A binder for this probable oxidoreductase from Nonlabens ulvanivorans faces two chemical demands. The edge of a target strand offers backbone groups that need hydrogen-bond partners, while nearby aliphatic and aromatic side chains need cover from water. Every structure and binding outcome here comes from computation rather than measurement.

Target: MKKIIYILAAIAVLSCKESENKALEKEVVQVVAQDATIEITPILTDSISVRALDYGNGNYWYAGSKGSYGSIDVTTGSPTRGLIKLNEDEDVEFRSIATTSNYTYILTAGNPALIYKIAHKDGAVEHVYTEVEERVFYDSMKFWNDDEGIAMGDPMGGCFSIIKTYDGGKTWGETSMYRITRFCSR

Starting minibinder: VSENEIVFVVKVTEVVDNTVKAPVAIPGKEVEEVPFDLGELPPVPFDKESLHKLFTVRITFNS

Computed backbone of the complex, before any changes:
């Protein structure tokens, strides 16, 4: 019951507009008094480790170990699974994800650094970036609109990794204005 | 999704003692990380091996 109450209270706070304290207290009390059933079900029961999860265009999007990626239907919780392999002997680990209006982007953590662009409409996958560098490391990616985004990571070997796009991920990294692929700050 | 239930996906990002933190993505809202106490929700499939695993959470309101 405590987690039911906590989850319900969090939902109520997210939905509240600025209002009087009395109105807010009344709403919270009703949520606490309501009976609820919680069901928690594992997704992707194989040995996949998922470090990247995002929400966009009415779906959850994930990426993780062993080249695994996909979407999860927000209403059913059912996964649509994809797999990216470089070859039969290489595992790809995705750690970064970002979602725009029409695409989801997934990025590997280390060498080689690979970005794949996934169309929301049909799930089509396009390989849009490669960086082969011994010390490359990315662990985050974000777009602030459909065209402009950044990927970055803290150095593990002493170099800070940064790349940017201005064109919806068609090109990444070197441009005249913010071409920064690596900082080595030690 | 029926009108009397909420469904979302969580990713277990941290397991400290008997507490698991997981992001809660509600459609139309920013993602918020919610602590889960492993000892407080039976039957809860979360354990220390749940790190970096995904779970569907379905809340059905009985009124």
């Amino acid at each position: 019951m405590k987690k039911i109450i906590y989850i319900l209270a969090a939902i109520a706070v997210l939905s509240c507009k600025e209002s009087e304290n009395k109105a807010l207290e009344k709403e919270v009390v009703q949520v606490v008094a309501q009976d609820a059933t919680i069901e928690i079900t594992p997704i992707l029961t194989d040995s996949i480790s998922v470090r990247a999860l995002d929400y966009g265009n009415g779906n959850y999007w994930y990426a993780g170990s062993k080249g695994s990626y996909g979407s999860i239907d927000v209403t059913t919780g059912s996964p649509t699974r994809g797999l990216i392999k470089l070859n039969e002997d290489e595992d790809v680990e995705f750690r970064s994800i970002a979602t725009t209006s029409n695409y989801t982007y997934i990025l590997t953590a280390g060498n080689p650094a690979l970005i794949y662009k996934i169309a929301h409409k049909d799930g089509a996958v396009e390989h849009v970036y490669t960086e082969v560098e011994e010390r490359v490391f990315y662990d985050s990616m974000k777009f602030w609109n459909d065209d402009e985004g950044i990927a970055m990571g803290d150095p593990m070997g002493g170099c800070f990794s940064i790349i940017k796009t201005y064109d919806g991920g068609k090109t990444w990294g070197e441009t005249s204005m913010y071409r920064i692929t690596r900082f080595c700050s030690r | 999704v029926s009108e009397n239930e909420i469904v979302f996906v969580v990713k277990v990002t941290e397991v400290v003692d008997n507490t698991v933190k997981a992001p809660v993505a509600i459609p139309g809202k920013e993602v918020e990380e919610v602590p889960f106490d492993l000892g407080e929700l039976p039957p809860v499939p979360f354990d220390k091996e749940s790190l970096h695993k995904l779970f569907t959470v379905r809340i059905t309101f009985n009124s």

The starting design, the first lead, pairs its fourth strand with the backbone of target residues between D35 and V50.

## Mutant 1

Introducing F to D at position 36, P to V at 45 and L to V at 54 is predicted to lower binding. The pose shifts, and binder D36 loses the ring's contact with target I7. Binder V54 keeps its backbone bond to target I43 and gains L44, but stops packing against I43, L53 and Y62. Lost hydrophobic cover is a plausible cost.

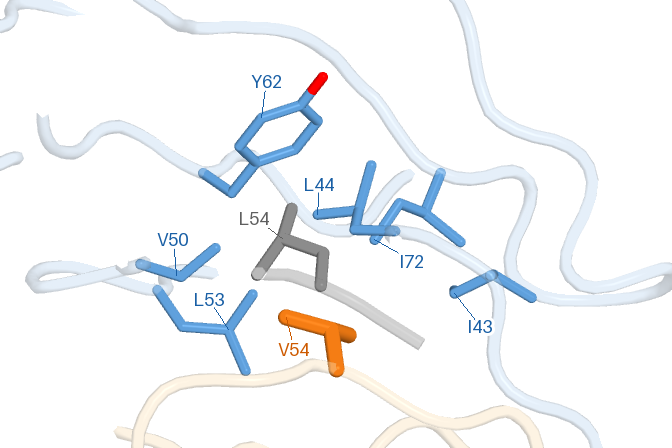
L to V at binder position 54 beside target I43, V50, L53 and Y62, with the old side chain gray, the new one orange and target residues blue. Throughout, dashed lines are the polar contacts of just the one model drawn; the text counts only contacts that most of the models share.

## Mutant 2

With I to L at position 26 and P to A at 27, the mutant roughly matches the current lead in predicted binding. Binder P27 rests on target Y55, which alanine only grazes, and position 26 stays peripheral. The proline contact appears dispensable here.

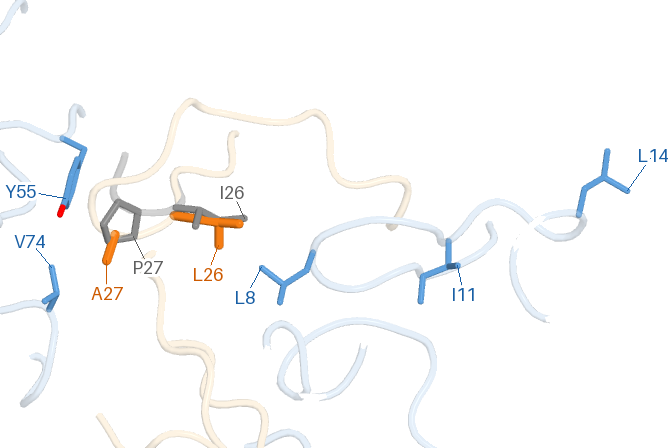
I to L at binder position 26 and P to A at 27, with target I11, L14 and Y55.

## Mutant 3

Changing K to A at position 29 and F to Q at 55 hurts predicted binding. No reliable pose emerges. Binder K29 only brushes the target, whereas F55 covers target I40, T41 and P42, so replacing that ring with a polar amide is the likelier cause.

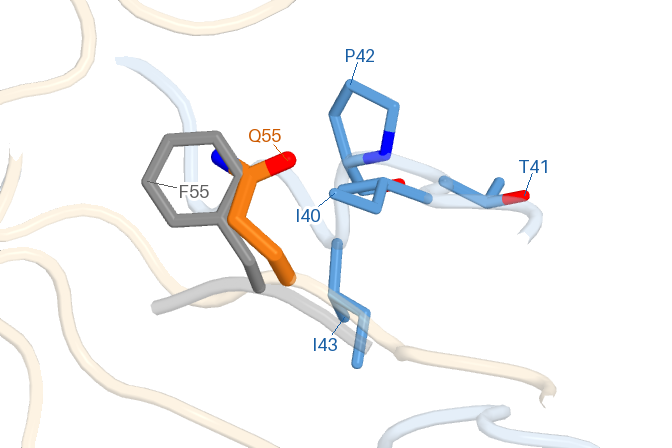
F to Q at binder position 55, with target I40, T41 and P42.

## Mutant 4

Introducing I to V at position 26 and P to E at 27 leaves computed affinity about unchanged. In a shifted pose, neither holds a steady contact. Binder F36 and I59 gain target I5 and I38 respectively, perhaps offsetting the loss of target Y55.

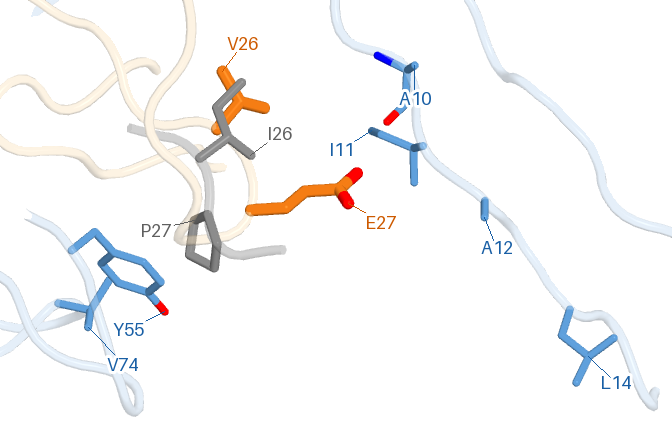
P to E at binder position 27 and I to V at 26, with target I11, L14 and Y55.

## Mutant 5

The model estimates that F to Y at position 8, I to V at 26, P to R at 27 and L to M at 54 together change binding little. The first three touch the target only lightly. Binder M54 retains target I43, V50 and Y62, trading L53 for L44 and I72. Flexible, nonpolar methionine seems a fair stand-in for leucine.

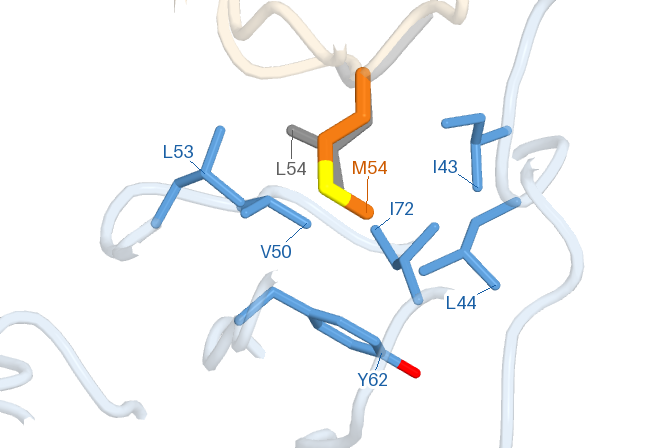
L to M at binder position 54, with target I43, L44, V50, Y62 and I72.

## Mutant 6

As a result of F to M at position 55 and F to H at 61, predicted affinity decreases. Binder M55 keeps target I40 and P42 but loses T41. The more polar binder H61 gives up target L8 and only skims A36. Either loss of packing could be responsible.

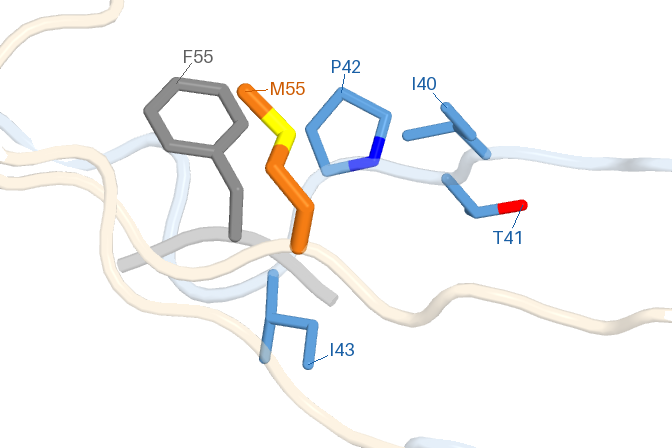
F to M at binder position 55, with target I40, T41 and P42.

## Mutant 7

Introducing F to L at both positions 36 and 61 should leave predicted binding intact. The smaller side chains loosen their hold on target I7 and A36 respectively, while binder V31 gains target D54 and binder I59 gains target I38. Neither ring seems essential in this setting.

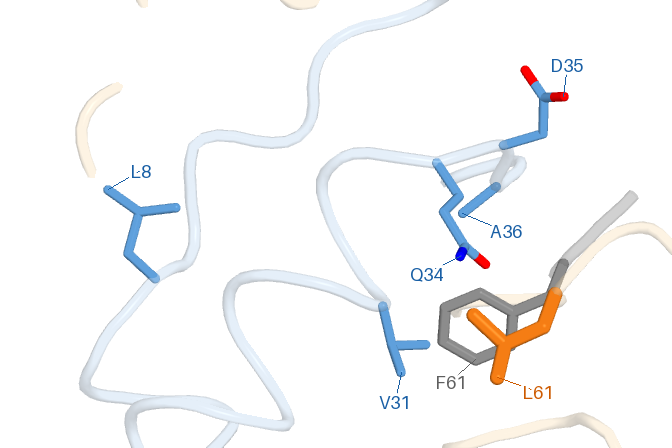
F to L at binder position 61, with target L8, D35 and A36.

## Mutant 8

With T to H at position 56 and F to Y at 61, the mutant outperforms the current lead in predicted binding and replaces it. Binder H56 preserves the backbone bond to target T41 and packing on I43, adding contact with T76 and G77 and a hydrogen bond to the V74 backbone. Binder Y61 keeps target A36 but loses L8, and binder R58 gains a salt bridge to target E39. Histidine's reach and polarity may help, though its effect is not isolated.

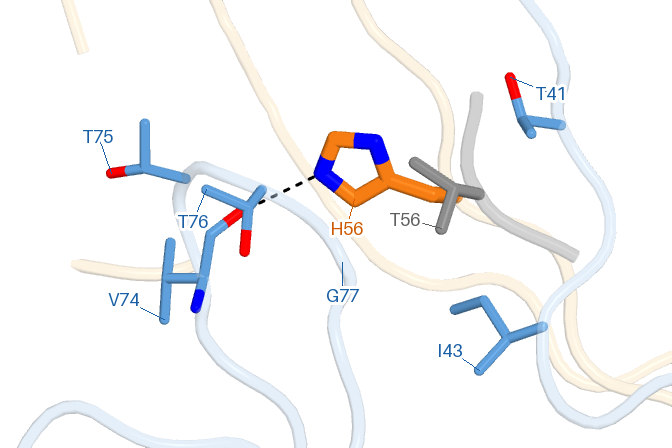
T to H at binder position 56, with target T41, I43, V74, T76 and G77.

## Mutant 9

Changing K to L at position 11, I to R at 26, V to T at 31 and N to H at 62 helps predicted binding, and all four are carried forward. As the pose shifts, binder position 11 exchanges a hydrogen bond to the target R51 backbone for broader packing across V50, R51, A52 and L53. This largely nonpolar patch plausibly suits leucine. The other three make little contact, with binder H62 losing target D35.

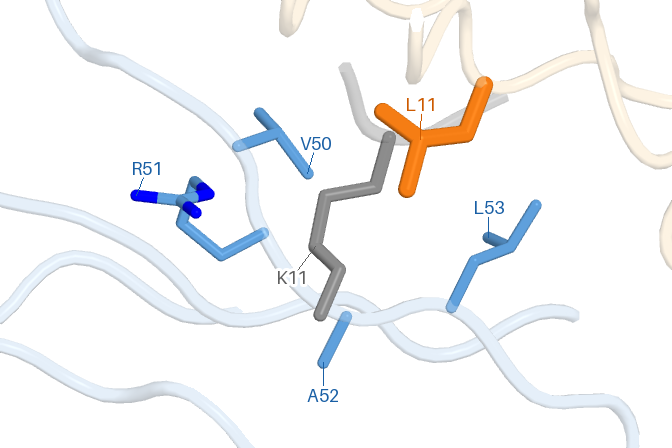
K to L at binder position 11, with target V50, R51, A52 and L53.

## Mutant 10

Introducing I to E at position 6, T to I at 19 and H to G at 52 increases computed affinity, giving a new lead. Positions 6 and 19 have no steady target partners. Binder G52 sheds contacts with target S49 and R51 but keeps its backbone bond to V50. The pose moves, pairing binder H62 with target D35 while binder H56 leaves target V74 to T76. Removing a side chain may let the strand settle differently.

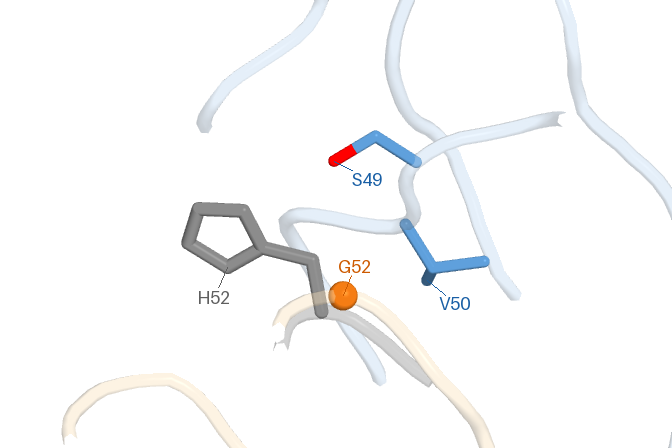
H to G at binder position 52, with target S49 and V50 and the old binder laid onto the new pose.

## Mutant 11

The model estimates that R to W at position 26, L to F at 54 and R to K at 58 diminish binding. Binder W26 reaches target I4, and binder K58 still meets target E39. Binder F54 gains target Y60 and I72 but loses L44, and in the shifted pose binder L11 leaves target R51 and A52. The larger ring may disturb neighbouring packing.

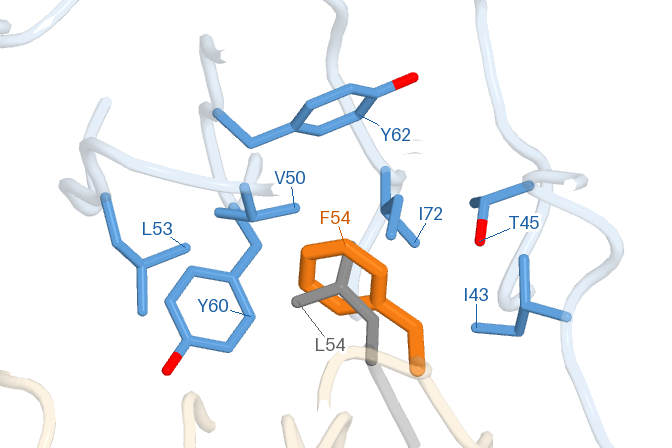
L to F at binder position 54, with target I43, V50, L53, Y60, Y62 and I72.

## Mutant 12

As a result of E to I at position 30, V to I at 34, P to I at 35 and L to I at 54, predicted affinity decreases. The pose shifts, binder position 30 forfeits its salt bridge to target K142, and binder I54 loses target L53. A new backbone bond from binder I35 to target I7 apparently cannot compensate. Isoleucine, like valine, branches close to the backbone, which may fit position 54 poorly.

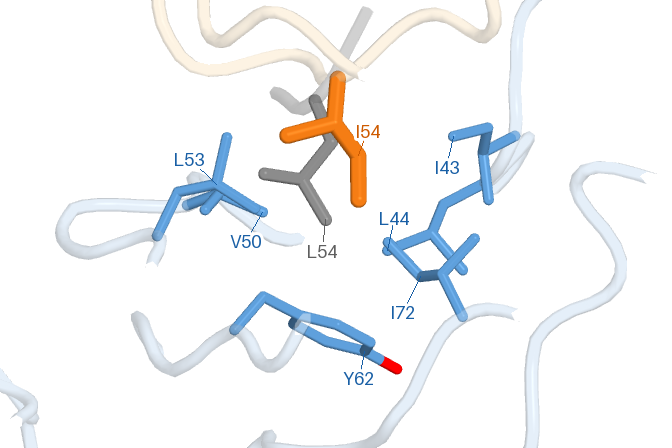
L to I at binder position 54, with target I43, V50, L53 and Y62.

## Mutant 13

Introducing V to L at position 24, G to P at 28 and E to D at 40 is expected to lower binding. These sites have little direct contact before or after. Yet the pose shifts, separating binder P27 from target Y60 and V74, and binder E30 from target K142. Rigid proline may reshape the loop.

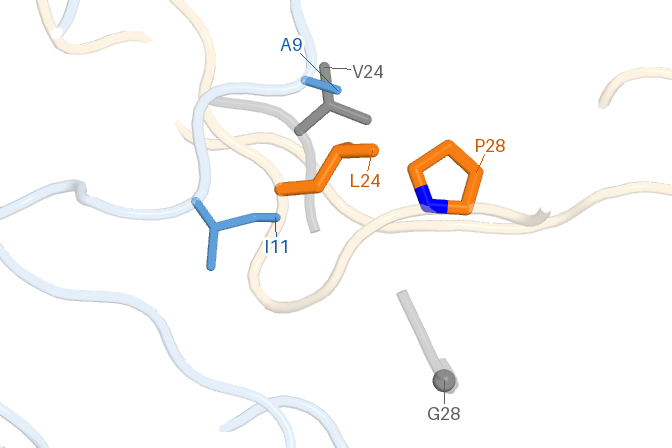
V to L at binder position 24 and G to P at 28, with target A9 and I11 and the old binder laid onto the new pose.

## Mutant 14

With P to G at position 42 and H to L at 56, the mutant underperforms the current lead in predicted binding. Binder L56 keeps target T41 and I43 and adds G77, while binder G42 loses target A12. Greater loop flexibility or the loss of histidine's polar ring could explain the decline.

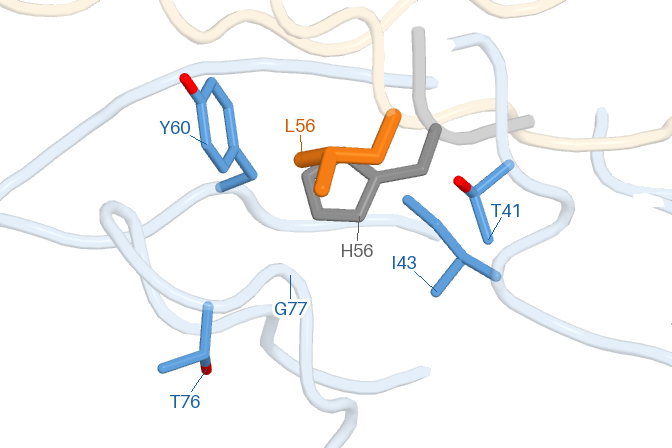
H to L at binder position 56, with target T41, I43 and G77.

## Mutant 15

Changing L to R at position 11, L to I at 41, K to L at 53 and T to N at 60 hurts predicted binding severely. In a shifted pose, binder R11 loses target A52 and L53 and brings positive charge beside target R51, a likely penalty. Binder L53 loses lysine's hydrogen bond to the target D46 backbone. Binder I41 swaps target L8 for I4, while binder N60 preserves strand pairing.

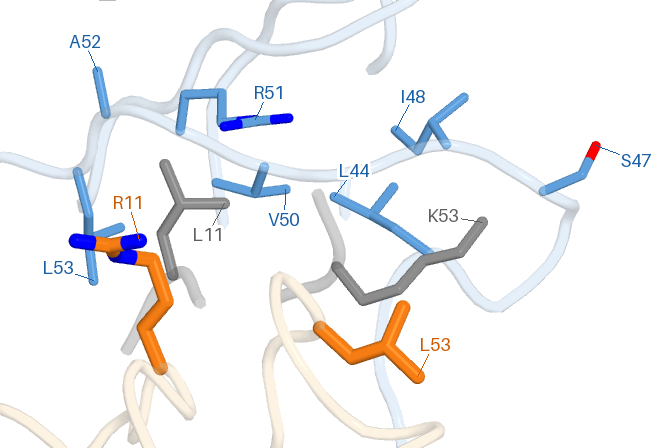
L to R at binder position 11 and K to L at 53, with target I48, V50, R51, A52 and L53.

## Mutant 16

Introducing F to L at position 36, E to D at 40 and R to H at 58 decreases computed affinity. Binder L36 loses target I5, and position 40 remains without steady contact. Binder H58 keeps its backbone bond to target E39 but no longer packs against it. Arginine's length and charge probably suit this acidic neighbour better.

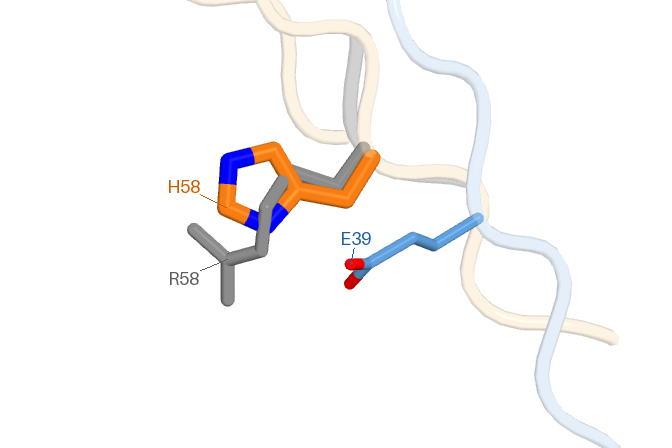
R to H at binder position 58, with target E39.

## Mutant 17

The model estimates that P to Y at position 35 and L to V at 51 boost binding, and both are kept. Binder position 35 trades a glancing contact with target I5 for one with L8, and position 51 has no steady partner. The pose shifts and binder I59 gains target I38, but that contact also appears in poorer mutants, so the contacts leave the gain unexplained.

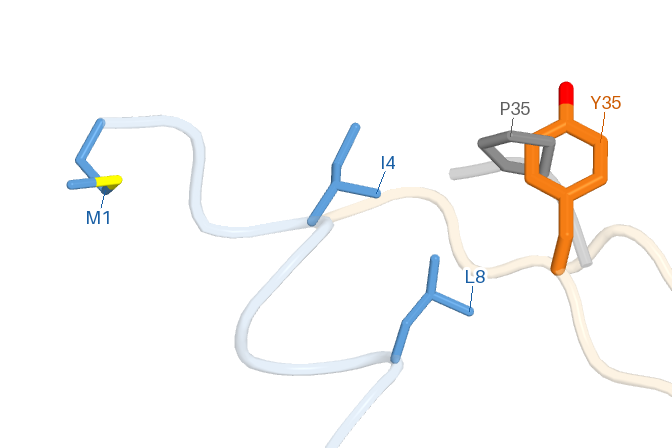
P to Y at binder position 35, with target M1, I4 and L8.

## What the target asks of a binder

The best design combines mutants 8, 9, 10 and 17. It has a confidently modelled interface and far better predicted binding than the start.

Final sequence: VSENEEVFVVLVTEVVDNIVKAPVARPGKETEEVYFDLGELPPVPFDKESVGKLFHVRITYHS

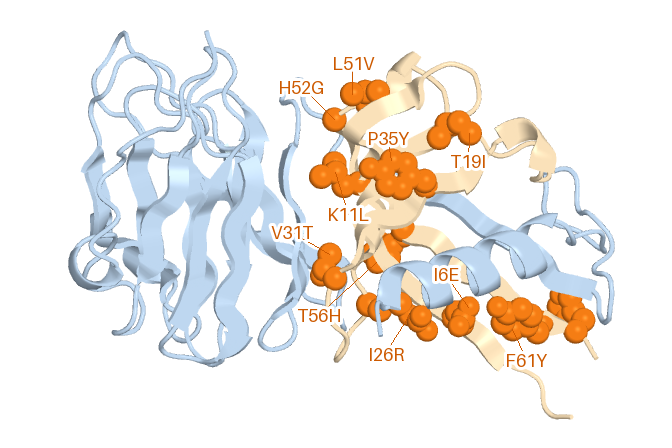
The final complex, with the target pale blue, the binder pale orange and side chains that differ from the start as orange spheres.

The predictions favor continuous backbone pairing from binder positions 52 to 62, where glycine suffices at 52. Along this strand they favor leucine, or possibly methionine, at 54 against target I43, V50 and Y62, and phenylalanine at 55 over target I40 and P42. Histidine at 56, arginine at 58 beside target E39, and tyrosine at 61 on target A36 complete the preferred set.

Beyond the strand, they favor nonpolar cover of target V50 to L53 and Y60 by binder V9, L11 and A25, with binder E30 opposite target K142. Positions 26 and 27 appear tolerant.

They disfavor positive charge at binder position 11, valine, isoleucine or phenylalanine at 54, loss of the ring at 55, and proline at 28. Because every mutant combines substitutions, each of these preferences remains an inference.